User: Which surface does this minibinder cover on its target, a type II toxin-antitoxin RelE/ParE family toxin from Pseudomonadota?

Target: MPPVPIRVRPRARRDIDAAFGHYLGEAGVEVALHFADEVEQALHLLARQPGLGSHRHAAWLRWPALRSWPLRPWPYVVLYQQLQDHLDIVRVLHTARDIAASLAGADDQG

Starting binder: DDEVLRQTVANAEEKLGPEMGRFIARNAPGGFELAARSEEHPNRVALRAVNEEEDVVIWVAVDVLPDGSLRLIRVFPIQAS

In silico complex, binder last:
Amino acid sequence: MPPVPIRVRPRARRDIDAAFGHYLGEAGVEVALHFADEVEQALHLLARQPGLGSHRHAAWLRWPALRSWPLRPWPYVVLYQQLQDHLDIVRVLHTARDIAASLAGADDQG
Amino acid sequence: DDEVLRQTVANAEEKLGPEMGRFIARNAPGGFELAARSEEHPNRVALRAVNEEEDVVIWVAVDVLPDGSLRLIRVFPIQAS
């Protein structure tokens, strides 16, 4: 089956860029490039198999369609949902972050 | 030596070929800035470009070769669409 189209929300793109920049500053070019490769591979995998992610956060976040996919061994999780015609990448969050606050937009206020 | 490196990469769009140059001009009109140097590969650098109007960030990793030319290692563009 062909993969579903991927749509990365602007906020998820900023999440990914910030994580890349973090590894670039803290661990160097090669680690950051490895992170970038793992993000892209994960998104491509989820586009082929959207049902792989867990609904573990759906009930307590009151978001039934939301799935999560861990970027192991990286401490990040891809939060996404399958919509009618594409895979919607909602956020890519550090696992120590408060997911509920992040999805409510609390961390994008200046 | 960071100033020499910055000057060397200032023309990255010209040195990476016409297809990549058009991509860069379209998405990063302010050019690239040096973001990091590799500790494992002394001639390898990560460049960052931001188009704030389109909220686009482009990361490019290159090797700076002895003759001053650039060898593309990786492009990491994330698009919000």
């Amino acid at each position: 089956m062909p993969p579903v189209p991927i749509r990365v929300r602007p906020r998820a793109r900023r999440d990914i860029d910030a994580a890349f920049g973090h590894y670039l500053g803290e661990a160097g070019v090669e680690v950051a490039l490895h992170f970038a490769d793992e993000v892209e591979q994960a998104l491509h995998l989820l586009a082929r198999q959207p049902g792989l992610g867990s609904h573990r956060h759906a009930a307590w976040l009151r978001w039934p369609a939301l799935r999560s996919w861990p970027l192991r061994p990286w401490p990040y999780v891809v939060l996404y949902q399958q919509l009618q015609d594409h895979l919607d990448i909602v956020r890519v969050l550090h696992t120590a972050r408060d997911i509920a606050a992040s999805l409510a937009g609390a961390d994008d206020q200046g | 030596d960071d100033e020499v490196l910055r000057q060397t990469v200032a023309n990255a769009e010209e040195k990476l070929g016409p297809e990549m140059g058009r991509f860069i001009a379209r998405n990063a009109p302010g050019g690239f800035e040096l973001a990091a140097r590799s500790e494992e590969h002394p001639n390898r650098v990560a460049l960052r470009a931001v188009n704030e109007e389109e909220d686009v960030v482009i990361w490019v990793a290159v090797d700076v070769l002895p003759d001053g030319s650039l060898r593309l290692i990786r492009v990491f563009p994330i698009q919000a669409s």

Expert: Its strands and a loop lie across a mostly helical face, where the target's Ile16, Phe20, Leu24, Val29 and Leu33 form a hydrophobic patch bordered by charged residues. All structures and outcomes here are computed, not measured. Each variant mutates the binder and is compared with the parent sequence, the best so far.

User: The binder's loop residue Glu40 rests against the target's like-charged Glu30. With asparagine in its place, is predicted binding up, down or flat?

Expert: Down. No reliable pose emerges, so the contacts cannot say why removing an apparent repulsion hurts.

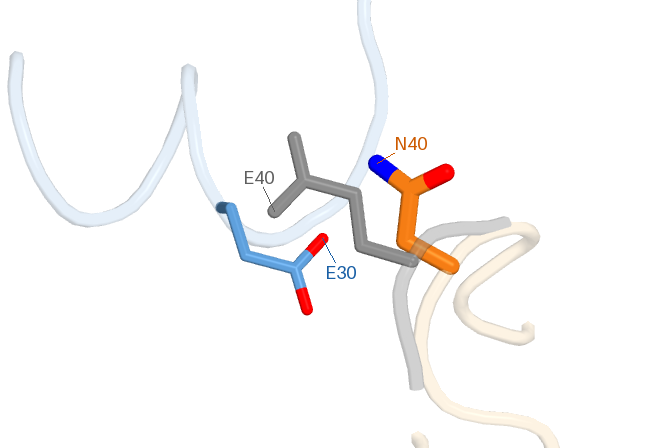
Asparagine in place of Glu40 near the target's Glu30, with the old side chain gray, the new orange and target residues blue. In every panel, a dashed line is a polar contact in that particular model; the text follows the consensus of the predictions, so the two can differ.

User: Ala46, on the second strand, touches the target's Leu24. Does methionine in its place favour or disfavour predicted binding?

Expert: It favours binding and joins the parent sequence. Met46 reaches the target's Phe20, Leu24, Val29 and Leu33, probably filling hydrophobic space that alanine leaves empty.

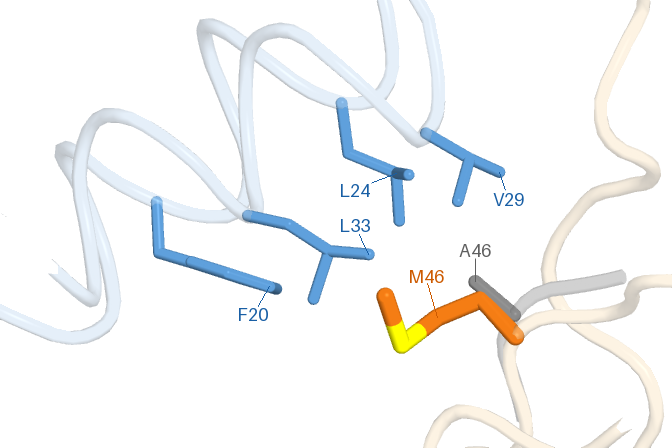
Methionine in place of Ala46, with the target's Phe20, Leu24, Val29 and Leu33.

User: Val75, on the fourth strand, grazes the target's Glu40. Does histidine there improve on the parent's predicted binding?

Expert: No, it is on a par, so valine stays. His75 makes no lasting target contact, suggesting a peripheral position.

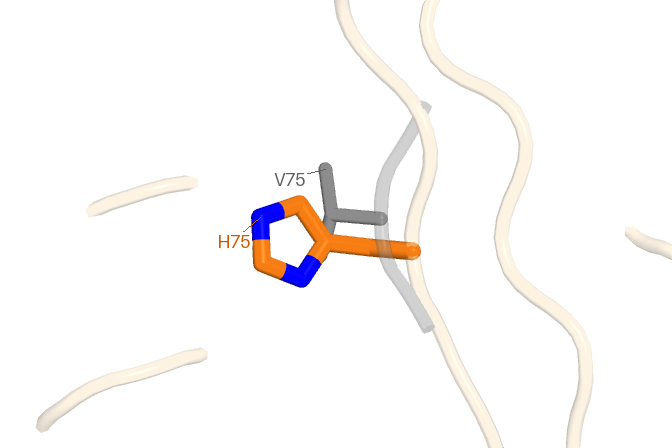
Histidine in place of Val75, with no target residue close enough to draw.

User: Neighbouring Arg74 touches the target's Leu33, hydrogen-bonds to its Ala36 backbone and forms salt bridges with its Asp37 and Glu40. Would tyrosine make a better binder?

Expert: Probably not; the prediction looks unchanged, and arginine stays. Tyr74 lies against the target's Leu33, Ala36 and Asp37 and hydrogen-bonds to the Asp37 backbone, perhaps offsetting the lost salt bridges.

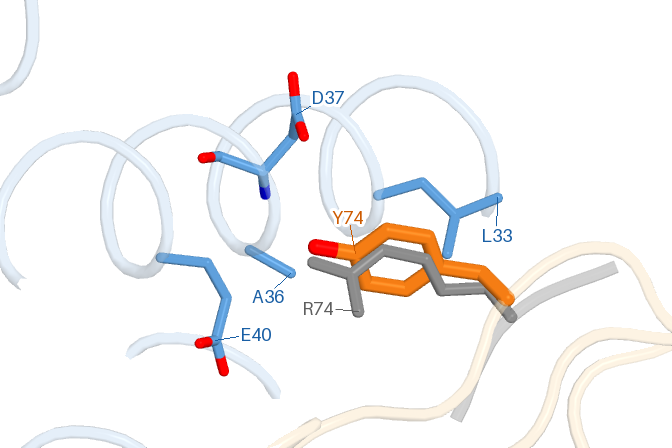
Tyrosine in place of Arg74, with the target's Leu33, Ala36, Asp37 and Glu40.

User: Take alanine in place of Glu40, asparagine in place of Arg74, and leucine in place of third-strand Ala61, which touches the target's Leu33. Predicted gain, loss or no change?

Expert: Loss, with a different pose. Ala40 brushes the target's Asp37, Leu61 meets its Leu33 and Ala36, and Asn74 hydrogen-bonds to its Arg13. No single mutation can be blamed.

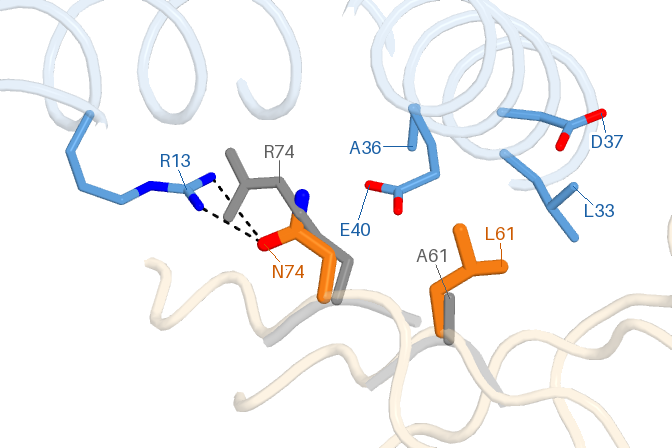
Asparagine in place of Arg74 and leucine in place of Ala61, the old binder overlaid on the new pose, with the target's Arg13, Leu33, Ala36, Asp37 and Glu40.

User: Phe76, on the fourth strand, contacts the target's Ile16, Phe20, Ala36 and Glu40. With arginine there, is predicted binding up, down or flat?

Expert: Far down. Arg76 pairs with the target's Asp37 and Glu40, but the ring's packing disappears and other binder contacts loosen. Salt bridges apparently cannot replace this hydrophobic anchor.

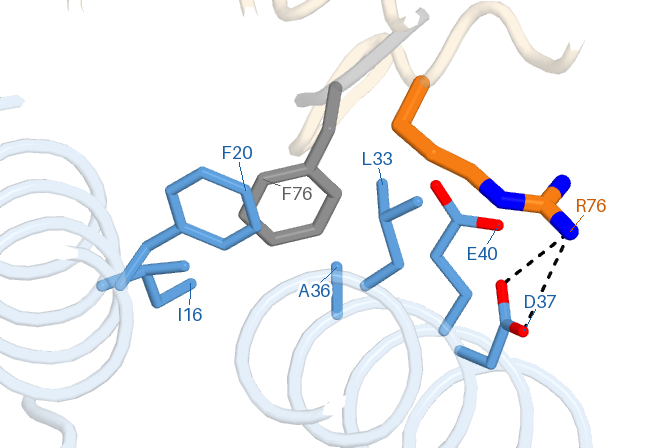
Arginine in place of Phe76, with the target's Ile16, Phe20, Leu33, Ala36, Asp37 and Glu40.

User: How does glutamate in place of the salt-bridging Arg74 affect predicted binding?

Expert: It disfavours binding. Glu74 still touches the target's Leu33, but its Asp37 and Glu40 now face a like charge, which probably repels them.

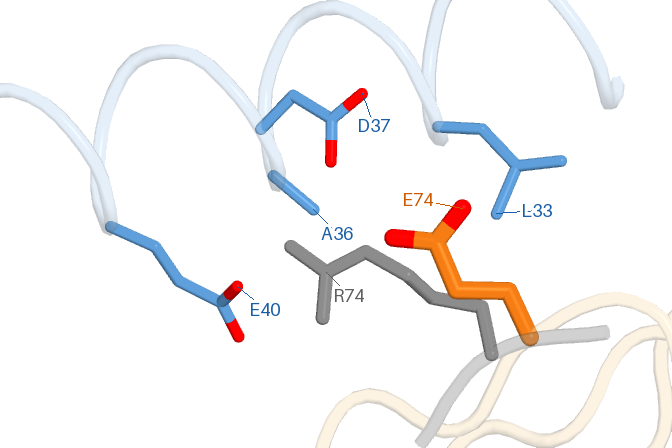
Glutamate in place of Arg74, with the target's Leu33, Ala36, Asp37 and Glu40.

User: Does glutamate in place of Ala61, against the target's Leu33, improve predicted binding?

Expert: No, it declines sharply, leaving no dependable pose. Burying a larger, charged group against leucine is plausibly too costly.

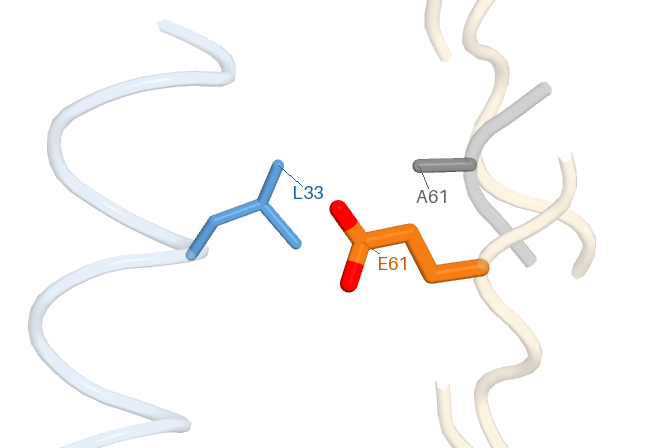
Glutamate in place of Ala61, with the target's Leu33.

User: Ala35 and Gln79 skim the target's Leu24 and Arg13, respectively. Would leucine in place of Ala35, tyrosine in place of Glu40 and aspartate in place of Gln79 help?

Expert: Probably not; the prediction looks worse. Leu35 meets the target's Leu24 and Tyr40 its Glu30, while Asp79 has no stable partner. Polar links to the target's Arg14 and Asp17 vanish, but the responsible mutation is unclear.

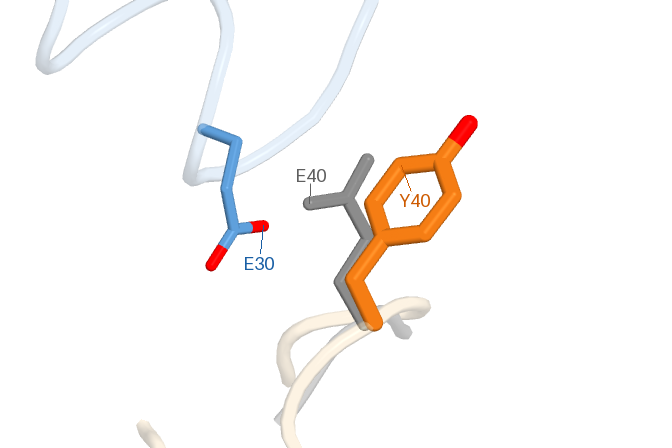
Tyrosine in place of Glu40, with the target's Glu30.

User: Loop residues Ser38 and His41 hydrogen-bond to the target's Glu30, and Ile78 grazes its Glu40. With methionine, lysine and tyrosine in their respective places, is the prediction gain, loss or no change?

Expert: A large loss, with no trustworthy pose. Disrupting those hydrogen bonds may contribute, but the mutations are not tested separately.

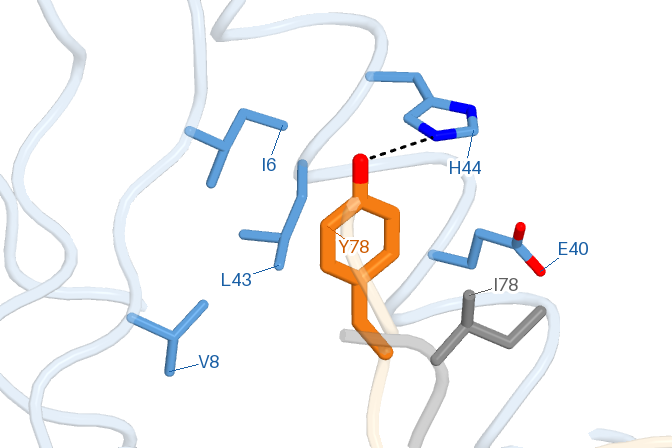
Tyrosine in place of Ile78, with the target's Ile6, Val8, Glu40, Leu43 and His44.

User: Asp55, on the third strand, forms a salt bridge with the target's Arg14. With leucine there, is predicted binding up, down or flat?

Expert: Up, and Leu55 enters the parent sequence. It lies against Arg14, although a couple of contacts elsewhere fade. An exposed salt bridge may be worth less than packing along arginine's hydrocarbon stem.

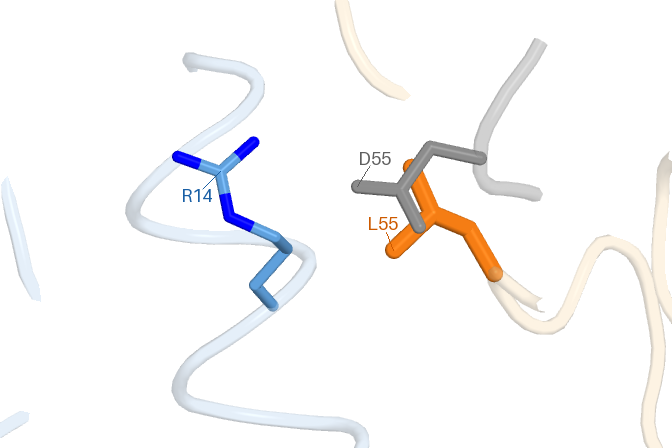
Leucine in place of Asp55, with the target's Arg14.

User: Arg37 only brushes the target's Val29. Does tryptophan there, with asparagine in place of Glu40 and tyrosine in place of Gln79, favour predicted binding?

Expert: It disfavours binding. Neither ring gains more than a glancing contact, and Asn40 rests on the target's Glu30. That asparagine also hurts alone in the earlier parent, so it may contribute.

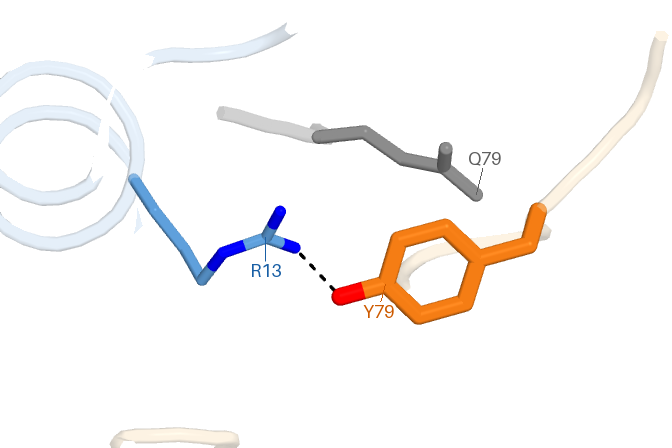
Tyrosine in place of Gln79, the old binder overlaid on the new pose, with the target's Arg13.

User: Third-strand Trp59 hydrogen-bonds to the target's Asp17 and covers its Phe20, Gly21 and Leu24. Does tyrosine there improve predicted binding?

Expert: No, it declines steeply. Tyr59 keeps Phe20 and Leu24 but loses Gly21 and the hydrogen bond. Tryptophan's broader ring likely suits the flat spot that glycine leaves on the helix.

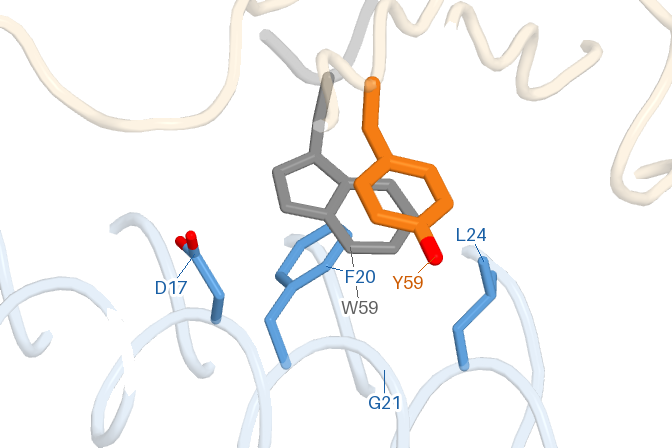
Tyrosine in place of Trp59, with the target's Asp17, Phe20, Gly21 and Leu24.

User: Would tyrosine in place of Phe76, now against the target's Ile16, Phe20 and Ala36, make a better binder?

Expert: Probably not; the prediction looks worse. Tyr76 touches the target's Ile16, Ala36 and Glu40 but loses Phe20. The hydroxyl may displace the ring from its nonpolar seat.

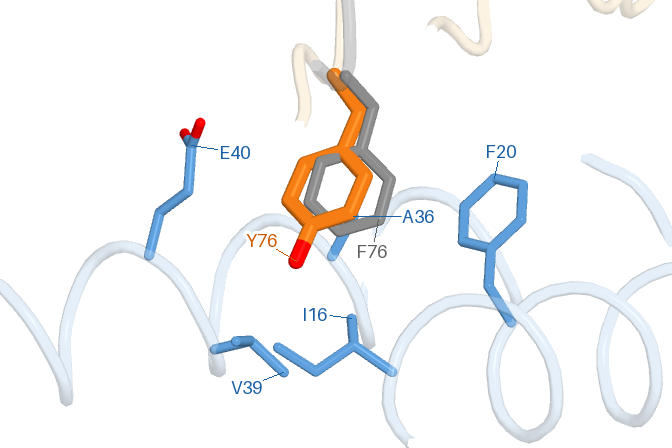
Tyrosine in place of Phe76, with the target's Ile16, Phe20, Ala36, Val39 and Glu40.

User: Predicted gain, loss or no change from arginine in place of Glu40, beside the target's Glu30?

Expert: Loss. Arg40 touches Glu30 without forming a salt bridge, and the binder's Trp59 loses its hydrogen bond. The local contacts leave the preference for glutamate unexplained.

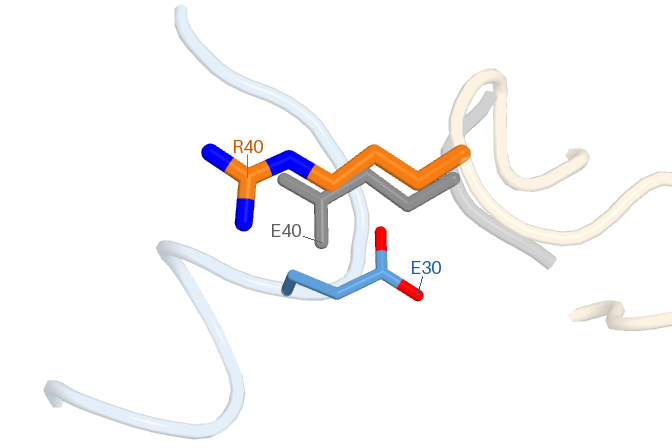
Arginine in place of Glu40, with the target's Glu30.

User: With histidine in place of Phe76 on the hydrophobic patch, is predicted binding up, down or flat?

Expert: Far down, although His76 keeps the target's Ile16, Phe20 and Ala36 as neighbours. As with arginine and tyrosine, added polarity seems unwelcome here.

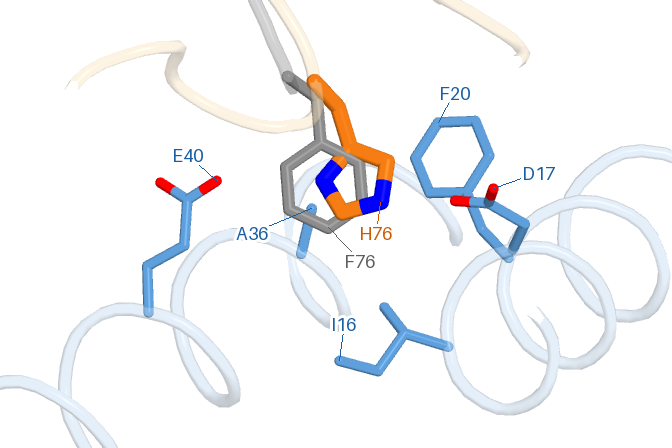
Histidine in place of Phe76, with the target's Ile16, Asp17, Phe20, Ala36 and Glu40.

User: Consider valine in place of Thr8, in the first helix, lysine in place of the salt-bridging Arg74, and alanine in place of Val75. Neither Thr8 nor Val75 steadily contacts the target. What is the predicted effect?

Expert: It strongly favours binding, and all three join the parent sequence. Lys74 retains the salt bridges, Ala75 grazes the target's Glu40, and Val8 makes no lasting contact. The binder's Arg48 and Val57 now engage the target's Asp17, and Phe76 reaches its Val39. The sheet may sit better, but no mutation can be credited alone.

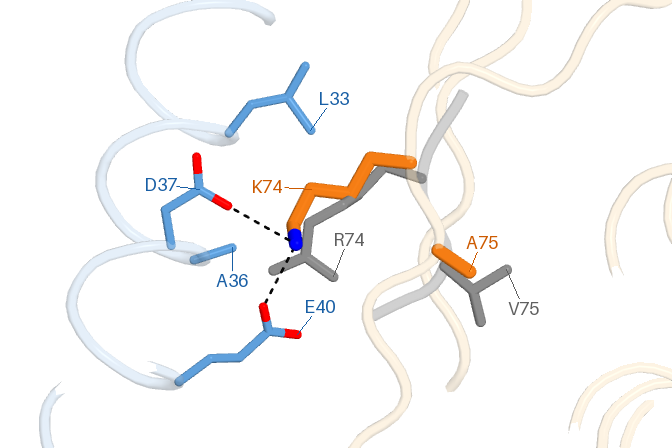
Lysine in place of Arg74 and alanine in place of Val75, with the target's Leu33, Ala36, Asp37 and Glu40.

User: The binder's Ala36, on the first strand, touches the target's Leu24. Does isoleucine there improve predicted binding?

Expert: No, it declines heavily. Ile36 still meets Leu24, but the binder's Arg44 loses its packing with the target's Val29, and Arg48 and Val57 lose its Asp17. The branched side chain may wedge the surfaces apart.

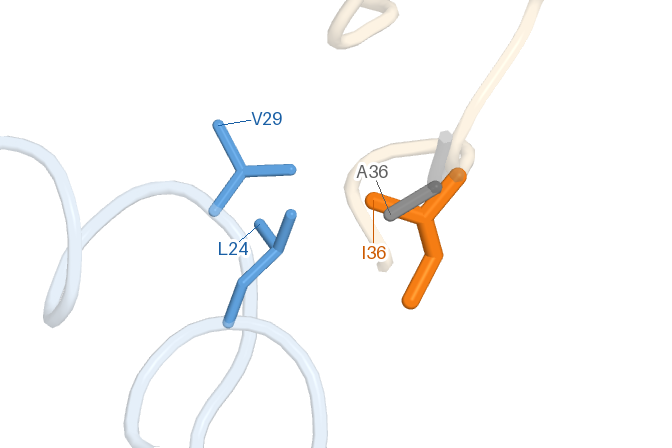
Isoleucine in place of Ala36, with the target's Leu24 and Val29.

User: Would methionine in place of Ala35, which skims the target's Leu24, make a better binder?

Expert: Probably not; the prediction looks unchanged, so alanine stays. Met35 also just skims Leu24, suggesting the extra length finds little to grip.

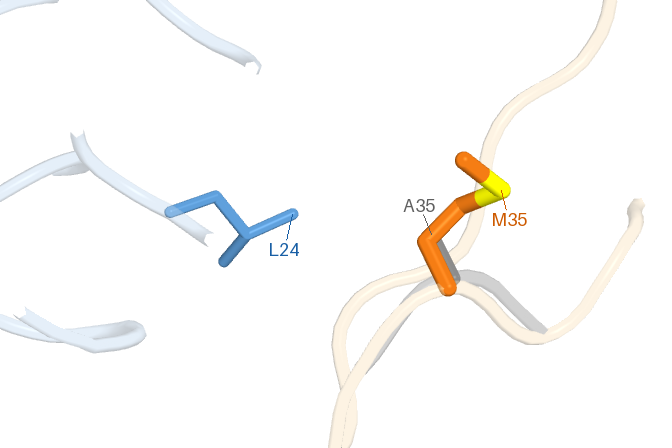
Methionine in place of Ala35, with the target's Leu24.

User: Which design is best overall, and what does this target want?

Expert: The design carrying Val8, Met46, Leu55, Lys74 and Ala75 has a confidently modelled interface and is predicted to bind far better than the start.

Final binder: DDEVLRQVVANAEEKLGPEMGRFIARNAPGGFELAARSEEHPNRVMLRAVNEEELVVIWVAVDVLPDGSLRLIKAFPIQAS

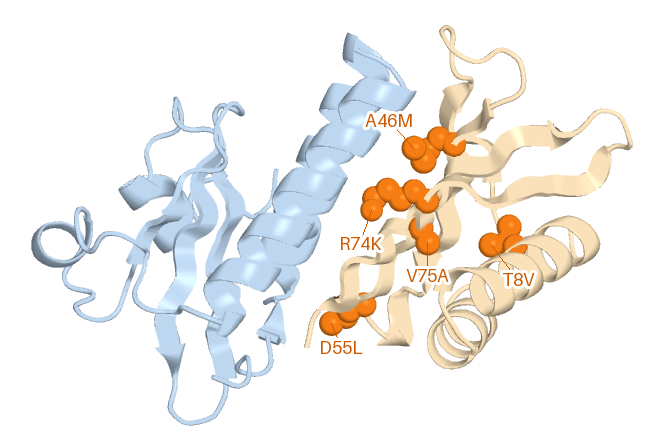
The final complex, with the target pale blue, the binder pale orange and side chains that differ from the start as orange spheres.

The predictions favour covering the target's Phe20 and its hydrophobic neighbours with a flexible methionine at binder position 46, tryptophan at 59 and phenylalanine at 76, while keeping alanine at 36 and 61. At the rim, they favour leucine at 55, which finally rests on the target's Pro10, and lysine at 74 facing its Asp37 and Glu40, though arginine and tyrosine are also tolerated there. The binder's loop of Ser38, Glu40 and His41 looks best left intact beside the target's Glu30. They discourage polar groups at binder position 76, a smaller ring at 59, bulk at 36, and negative charge at 61 or 74.